The target is natural cytotoxicity triggering receptor 3 from Anura.

Target sequence: MRGLALLLLLGALRGCLLQNIRVSQIPAVSATEGSTVTLQCHYTLSSTEKGTAGWYRWYRHVLGGPEVSNDSGNFMGRVSRAFQNEFINNRSASIQLHRVQISDTGMFICEVTLEPNPQGHGNGTFLTVTADVTES

Starting nanobody (VHH) binder, numbered sequentially along the chain: QVQLQESGGGSVQAGGSLRLSCVASGSIGMILRMDWYRQAPGKQRELVAGIYASGITRYGDFVKGRFTISRDNAKNTVYLQMDSLKPEDTAVYYCAAAVTYNGGPPKTYWGHGTQVTVSS

The predicted pose of the binder on its target:
């Protein structure tokens, strides 16, 4: 019984090692209201070969939460994304958030998907947006 | 955005062969994969074969080595070589492409389909 269970476990571990991705985000970033901030995200692959195709998403608050998109939602018109060649060749899934607002303060999570695999996510970046301190 | 056009369908006797082609055109973006699906009347659409941008291929269980998917990147074309055809292979065959723009989540585009009829 133990020998069979160990063999199955070793097989599962070998499968995980063949499909590794690490997604890295800067843990915290600060910006002044109205400015542009870069939310950095990069990935690395355990097998050193370049990925050939994939895509990425950014989520607000938690993984699987509201998507940070230039095309809809609270961030419409304020998001710039790395182009596909930067994503594949430079392993960058970074975005820029323009005209940041106090209400943008909070957690942003990067998720990277390569086809057919692997997929992973970062640990999140906490953005702090502070008011522009000018005398009234 | 992407337009897909299938060709190469037709009628053939059981045991025969056909080669389907699918050409992608328009604002192509980055193609993540191209697939062939089929649908017989009253049946659900099912995967026949697919090829990822990496070149990795996949096949439906019913294919059992009879079909081969390939790609010509210079022509934005995917092919399905169908050998040892059976009457059960009679269906409309659809090309599909999963495409991303600016690294965003993929959108799937479908061709209009090409009829394959296999007579016993």
């Amino acid at each position: 019984m133990r020998g069979l269970a160990l063999l199955l476990l070793l097989g599962a571990l070998r499968g995980c090692l063949l499909q590794n991705i690490r997604v890295s985000q800067i843990p915290a970033v600060s910006a002044t209201e109205g400015s542009t901030v870069t939310l950095q995200c990069h990935y690395t692959l355990s097998s050193t070969e370049k990925g050939t195709a994939g895509w990425y998403r950014w989520y607000r608050h938690v993984l699987g939460g509201p998507e940070v998109s230039n095309d809809s939602g609270n961030f419409m018109g304020r998001v710039s994304r790395a182009f596909q060649n930067e994503f594949i060749n430079n392993r960058s899934a970074s975005i820029q958030l323009h005209r940041v607002q106090i209400s943008d303060t909070g957690m942003f999570i990067c998720e990277v998907t390569l086809e057919p695999n692997p997929q992973g996510h970062g640990n999140g970046t906490f953005l702090t947006v502070t008011a522009d301190v000018t005398e009234s | 955005q992407v337009q897909l056009q299938e060709s190469g369908g037709g009628s053939v006797q059981a045991g025969g062969s056909l080669r389907l082609s699918c050409v992608a055109s328009g604002s192509i973006g980055m193609i993540l994969r191209m697939d062939w699906y089929r649908q017989a009347p009253g049946k659900q659409r099912e995967l026949v074969a697919g090829i990822y941008a990496s070149g990795i291929t996949r096949y439906g269980d019913f294919v059992k080595g009879r079909f081969t998917i390939s790609r010509d990147n210079a022509k934005n074309t995917v092919y399905l070589q169908m050998d040892s055809l059976k009457p059960e292979d009679t269906a409309v065959y659809y090309c599909a492409a999963a495409v991303t723009y600016n690294g965003g989540p993929p959108k799937t585009y479908w061709g209009h389909g090409t009829q394959v009829t296999v007579s016993s």

However plausible they look, the structures and binding effects described here are computed predictions, not measurements.

## Variant 1: Asn102→Tyr

When Asn102→Tyr is introduced into the binder's CDR3 loop, the predicted complex with the target is about as tight as before. Asn102 hydrogen-bonds to target Arg81 through the backbone, and tyrosine keeps that bond. A backbone contact need not depend on the side chain, which probably explains why the added ring makes so little difference. The starting design remains the parent sequence, the best design so far, on which the next variant is built.

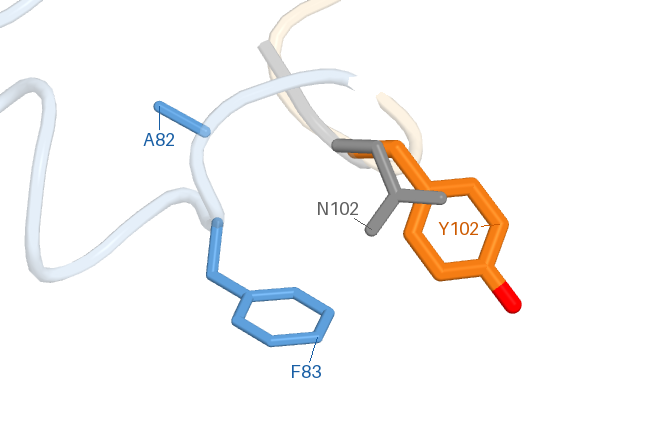
Asn102→Tyr near target Ala82 and Phe83, with the old side chain in gray, the new one in orange and target residues in blue. Here and below, any dashes link polar atoms that lie close in one sampled model; the text counts only contacts that most of the models share.

## Variant 2: Leu32→Phe

With Leu32→Phe in place in CDR1, the binder is predicted to bind the target far worse. Leu32 rests against target Ala53, Gly54, Trp55 and Glu115, whereas the phenylalanine variant cannot be placed reliably on the target. Both side chains are hydrophobic, so the likely problem is shape: a broad, rigid ring may not fit where the smaller, branched leucine does. Leucine stays.

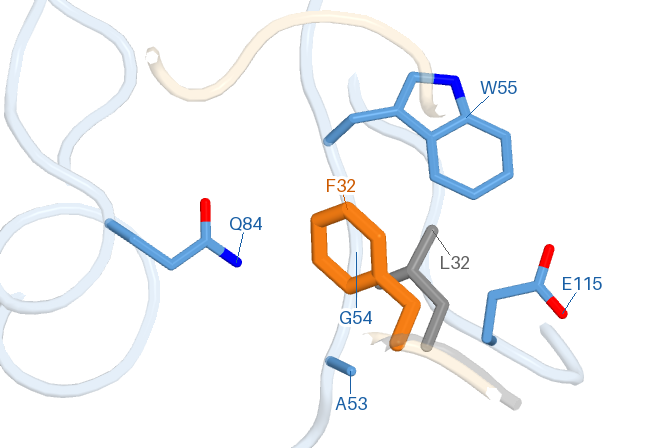
Leu32→Phe among target Ala53, Gly54, Trp55, Gln84 and Glu115.

## Variant 3: Arg33→Leu

The predicted binding outcome for Arg33→Leu in CDR1, compared with the parent sequence, is a large loss. Arg33 forms a salt bridge with target Glu115, and with leucine no dependable binding arrangement emerges. Leucine has neither the positive charge nor the reach of arginine, which suggests that this charge pair helps anchor the binder. The replacement is dropped.

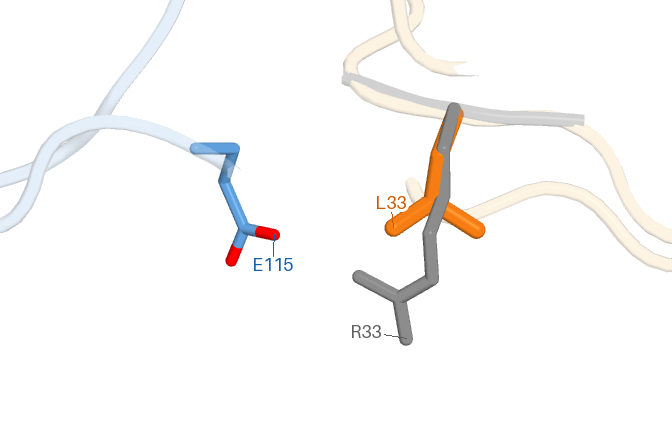
Arg33→Leu beside target Glu115, with the variant overlaid on the parent's pose.

## Variant 4: Pro106→Asp

When Pro106→Asp is introduced into CDR3, the modelled complex is far weaker. Pro106 lies against target Trp55, while the aspartate variant has no well-defined position on the target. Proline offers a nonpolar ring to the tryptophan and also stiffens the loop. A charged aspartate does neither, and either difference could be responsible. The parent sequence keeps its proline.

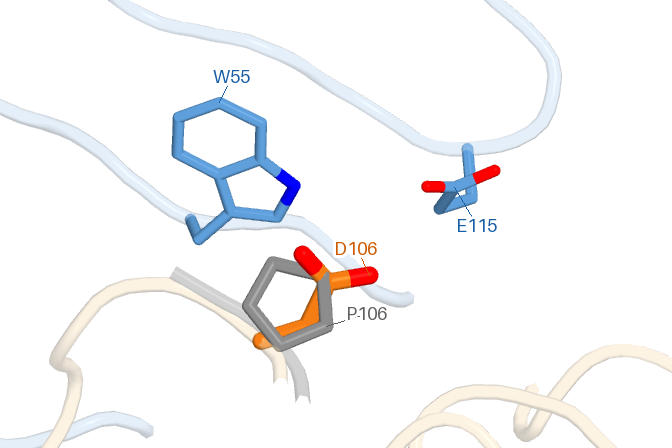
Pro106→Asp with target Trp55 and Glu115.

## Variant 5: Arg33→Lys and Thr100→Ser

With Arg33→Lys in CDR1 and Thr100→Ser in CDR3, the binder is expected to bind worse. Lysine retains the positive charge but loses the salt bridge to target Glu115 and finds no lasting partner. Thr100 only grazes target Gly54, Trp55 and Gln84, and serine still grazes Gly54 and Trp55. Arginine's length and forked tip may matter as well as its charge, although the effects of the paired replacements cannot be separated. Neither is kept.

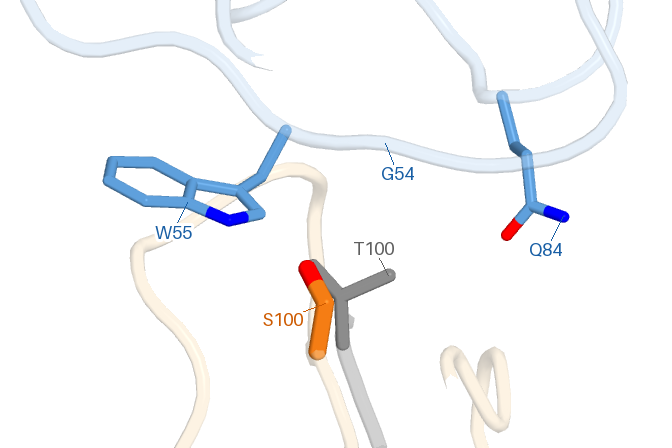
Thr100→Ser near target Gly54, Trp55 and Gln84.

## Variant 6: Pro105→Glu

For Pro105→Glu in CDR3, the computed binding outcome against the parent sequence is roughly a wash. Pro105 sits against target Trp55 and Arg57. Glutamate preserves the Trp55 contact and forms a salt bridge with Arg57. Nearby, binder Thr100 and Tyr101 gain backbone hydrogen bonds to target Gln84, while Gly103 loses its own. The new charge pair may only repay the cost of stripping water from the glutamate and loosening the loop. Proline is retained.

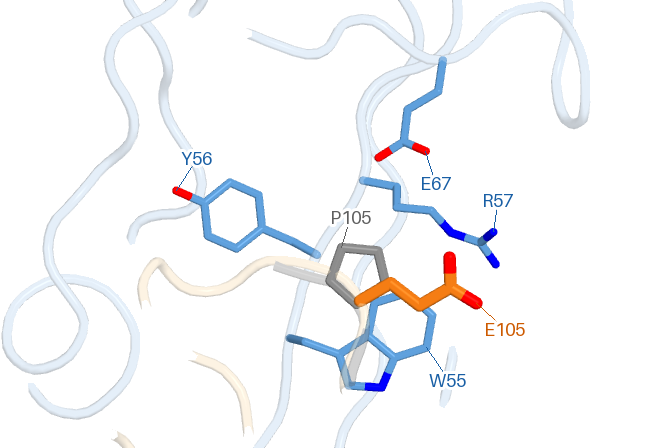
Pro105→Glu with target Trp55, Tyr56, Arg57 and Glu67.

## Variant 7: Tyr52→Arg and Ile56→Phe

When Tyr52→Arg and Ile56→Phe are introduced together into CDR2, the predicted complex is much weaker. In the parent sequence, Tyr52 leans on target Glu115 and Pro116, and Ile56 also meets Pro116. Arginine might seem a natural partner for Glu115, but the variant yields no trustworthy placement. Either replacement could spoil the fit around Pro116, and both are discarded.

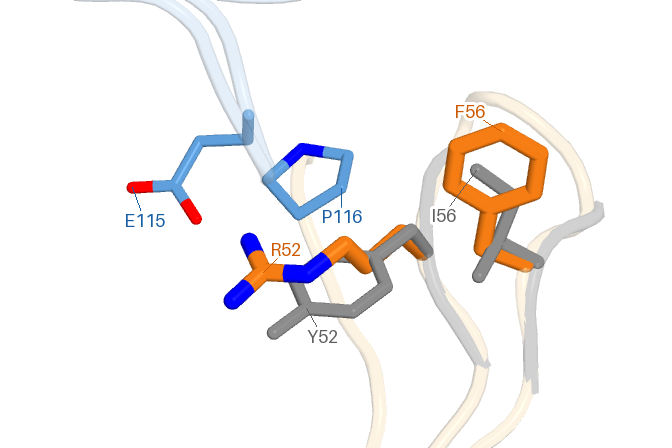
Tyr52→Arg and Ile56→Phe near target Glu115 and Pro116, with the variant overlaid on the parent's pose.

## Variant 8: Thr100→Ile

With Thr100→Ile in place in CDR3, the binder is modelled as binding far worse. Threonine only brushes target Gly54, Trp55 and Gln84, yet isoleucine leaves the whole binding arrangement uncertain. Such light contacts do not explain so large a loss. Threonine's small size or its hydroxyl may support the shape of the loop, and it stays.

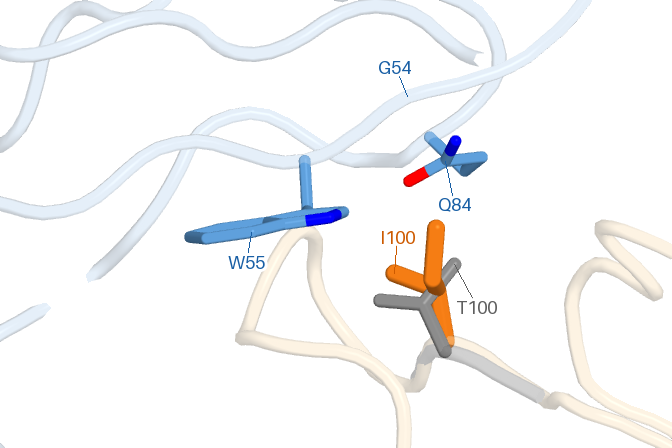
Thr100→Ile beside target Gly54, Trp55 and Gln84.

## Variant 9: Tyr52→Leu and Asn102→Gly

The predicted outcome for Tyr52→Leu in CDR2 with Asn102→Gly in CDR3 is a large loss of binding relative to the parent sequence. Tyr52 contacts target Glu115 and Pro116, and Asn102 has its backbone bond to target Arg81, but the variant's placement is too uncertain to assign contacts. Leucine removes a flat aromatic surface and glycine may make CDR3 too flexible, so either could contribute. Neither is carried forward.

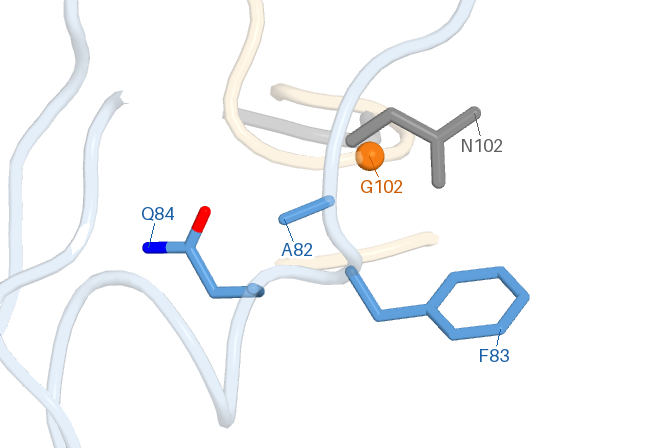
Asn102→Gly near target Ala82, Phe83 and Gln84.

## Variant 10: Ser54→Glu and Thr100→Gln

When Ser54→Glu enters CDR2 and Thr100→Gln enters CDR3, the computed complex is far weaker. Ser54 skims target Thr52 and Pro116, as Thr100 skims Gly54, Trp55 and Gln84. With longer side chains at both sites, no reliable binding geometry appears. Crowding at position 100 would agree with the isoleucine result, but the new charge at 54 could also be at fault. The parent sequence is unchanged.

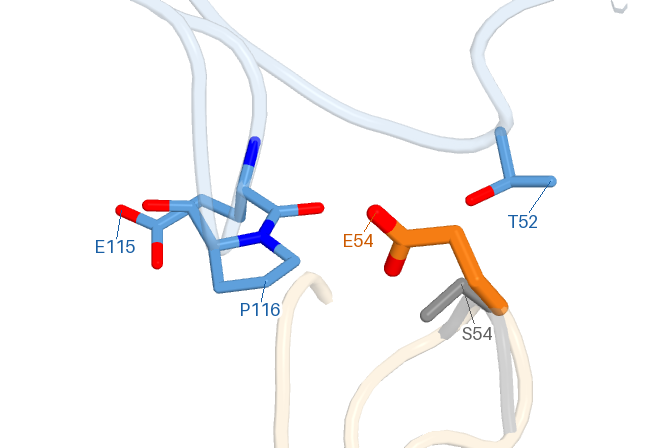
Ser54→Glu near target Thr52, Glu115 and Pro116, with the variant overlaid on the parent's pose.

## Variant 11: Gly104→Met

With Gly104→Met in place in CDR3, the binder is predicted to bind the target better. Glycine makes only glancing contact with target Trp55, Tyr56 and Arg81, whereas methionine settles against Arg81. An arginine has a hydrocarbon stem and a flat tip, both usable for packing, and the flexible methionine probably covers surface that glycine leaves open. This variant becomes the parent sequence.

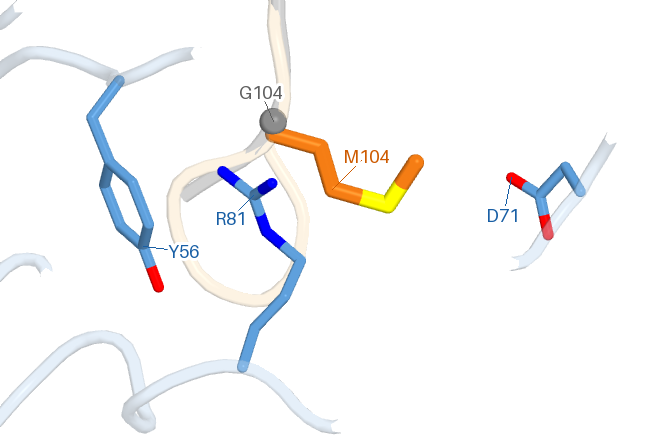
Gly104→Met with target Tyr56, Asp71 and Arg81.

## Variant 12: Tyr52→Glu

Against the new parent sequence, the modelled binding outcome for Tyr52→Glu in CDR2 is a large loss. Tyrosine's packing against target Glu115 and Pro116 gives way to a complex with no clear arrangement. Glutamate removes the ring and would bring a negative charge close to Glu115, so lost packing and repulsion are both reasonable explanations. Tyrosine stays.

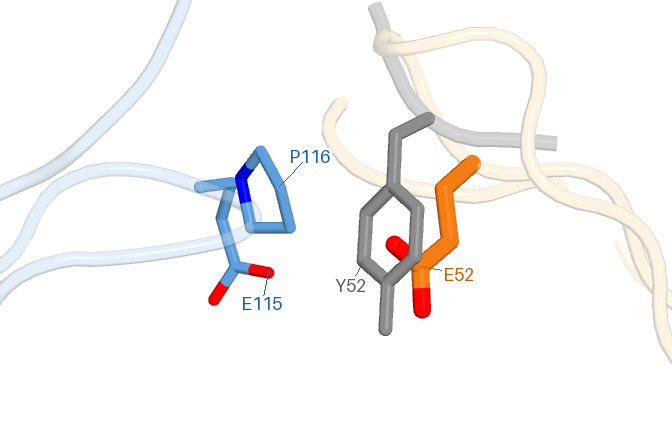
Tyr52→Glu beside target Glu115 and Pro116.

## Variant 13: Tyr52→His

When Tyr52→His is introduced at the same site, the predicted complex is weaker. Histidine keeps the contact with target Pro116 and exchanges packing against Glu115 for a hydrogen bond to it. The loss is milder than with glutamate, which suggests that a ring preserves part of the fit, though the new bond apparently cannot make up for tyrosine's larger surface. The replacement is not kept.

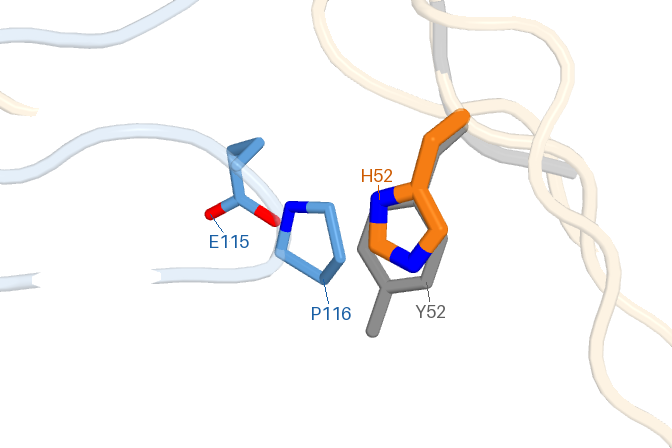
Tyr52→His beside target Glu115 and Pro116.

## Variant 14: Ile56→Trp and Met104→Glu

With Ile56→Trp in CDR2 and Met104→Glu in CDR3, the binder is expected to bind less well. Ile56 touches target Pro116, but the bulkier tryptophan holds no consistent contact. Glutamate, like methionine, lies against target Arg81, yet it also puts its negative charge near target Asp71. Lost packing, repulsion or both may explain the result, and the parent sequence keeps Ile56 and Met104.

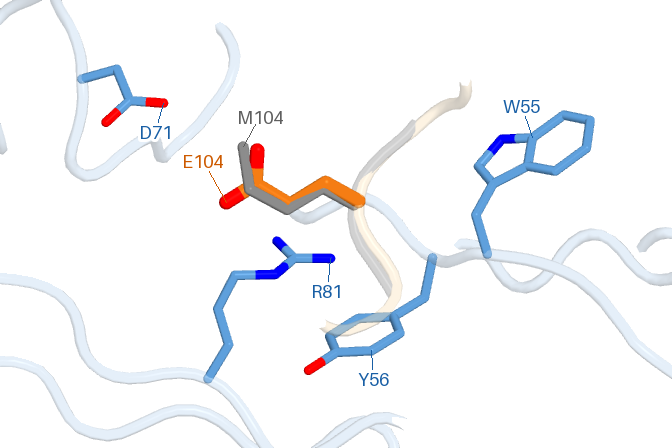
Met104→Glu among target Trp55, Tyr56, Asp71 and Arg81.

## Variant 15: Leu32→Phe

The computed binding outcome for Leu32→Phe, this time in the parent sequence carrying Met104, is a large loss. Leucine still nestles against target Ala53, Gly54, Trp55 and Glu115, and phenylalanine again leaves the binder without a credible placement. Extra packing in CDR3 does not appear to rescue a poor fit in CDR1, so leucine remains.

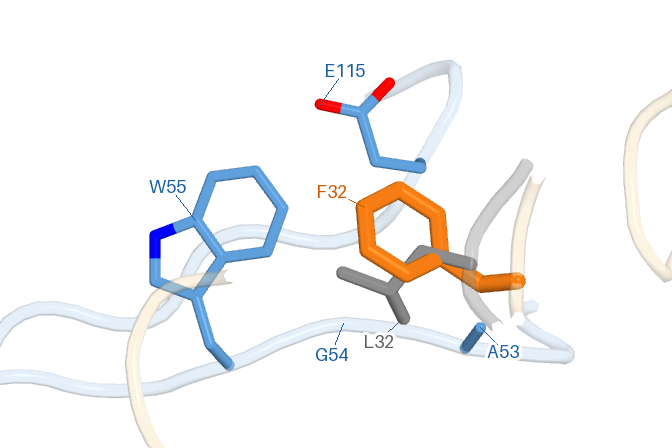
Leu32→Phe with target Ala53, Gly54, Trp55 and Glu115.

## Variant 16: Gly103→Val

When Gly103→Val is introduced into CDR3, the predicted complex is tighter. Glycine makes a backbone-to-backbone hydrogen bond with target Tyr56, along with backbone bonds to Arg81 and Gln84. Valine gives up the Gln84 bond, keeps the others and adds packing against target Trp55, Tyr56, Phe83, Gln84 and Phe87. Its compact hydrophobic side chain seems to fill a largely aromatic hollow without disturbing the backbone pairing. Val103 joins Met104 in the parent sequence.

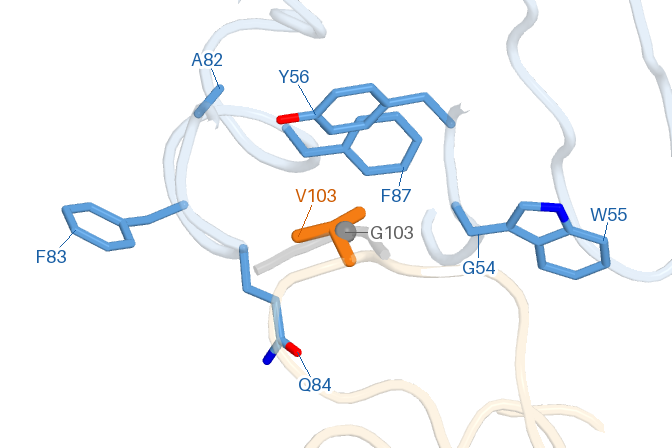
Gly103→Val among target Gly54, Trp55, Tyr56, Ala82, Phe83, Gln84 and Phe87.

## Variant 17: Met30→Phe and Ser54→Thr

With Met30→Phe in CDR1 and Ser54→Thr in CDR2, the binder is modelled as binding better. Met30 rests on target Gln84, and phenylalanine extends that contact to Ala53 and Ile88. Ser54 only grazes target Pro116 in this parent sequence, whereas threonine, with its extra methyl group, fits against target Thr52. Both replacements plausibly bury more nonpolar surface, but neither is tested alone, so the gain belongs to the pair. Both are kept.

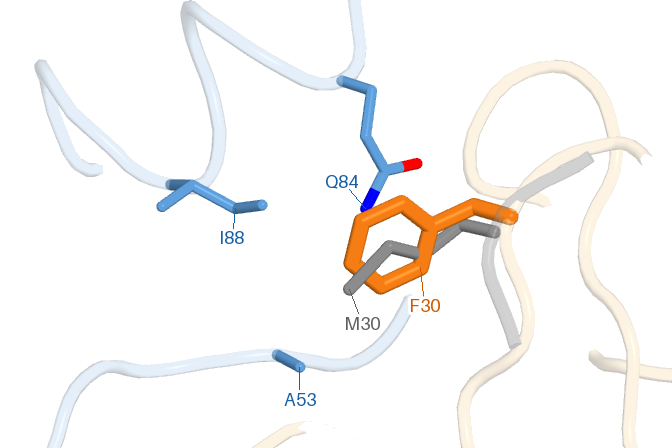
Met30→Phe with target Ala53, Gln84 and Ile88.

## The resulting design

The best design overall carries Met30→Phe, Ser54→Thr, Gly103→Val and Gly104→Met. It is predicted to bind far better than the starting nanobody, and its interface is modelled with confidence.

Final sequence: QVQLQESGGGSVQAGGSLRLSCVASGSIGFILRMDWYRQAPGKQRELVAGIYATGITRYGDFVKGRFTISRDNAKNTVYLQMDSLKPEDTAVYYCAAAVTYNVMPPKTYWGHGTQVTVSS

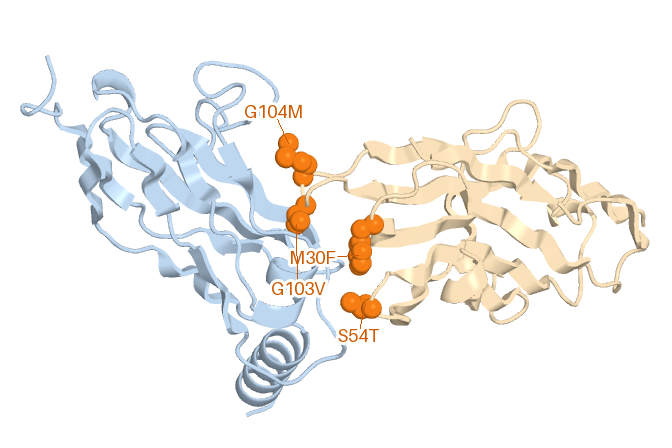
The whole final complex, with the target in pale blue, the binder in pale orange and the side chains that differ from the start as orange spheres.

## What this target wants from a binder

The predictions favor keeping the binder's core contacts. These are a leucine at 32 against target Ala53, Gly54 and Trp55, an arginine at 33 paired with Glu115, a tyrosine at 52 over Glu115 and Pro116, and a proline at 106 on Trp55. Binder Ile56 adds packing against Pro116, while positions 102 and 103 hold target Arg81 and Tyr56 through backbone hydrogen bonds. There is some freedom at 102, which accepts tyrosine, and at 105, which accepts glutamate, although neither brings a predicted gain.

The computed gains come with uncharged side chains that add packing around this core: a compact valine at 103 among the target's aromatic residues, a flexible methionine at 104 along Arg81 and, as a pair, phenylalanine at 30 and threonine at 54.

The predictions argue against phenylalanine at 32, loss of the arginine at 33 or the tyrosine at 52, aspartate at 106, and larger side chains at 100, however light its contacts look. Tryptophan at 56 and acidic residues at 54 or 104 also deserve caution, though each is seen only alongside another replacement. Overall, the models favor well-fitted nonpolar packing over added charge, with the existing salt bridge and backbone pairing left intact.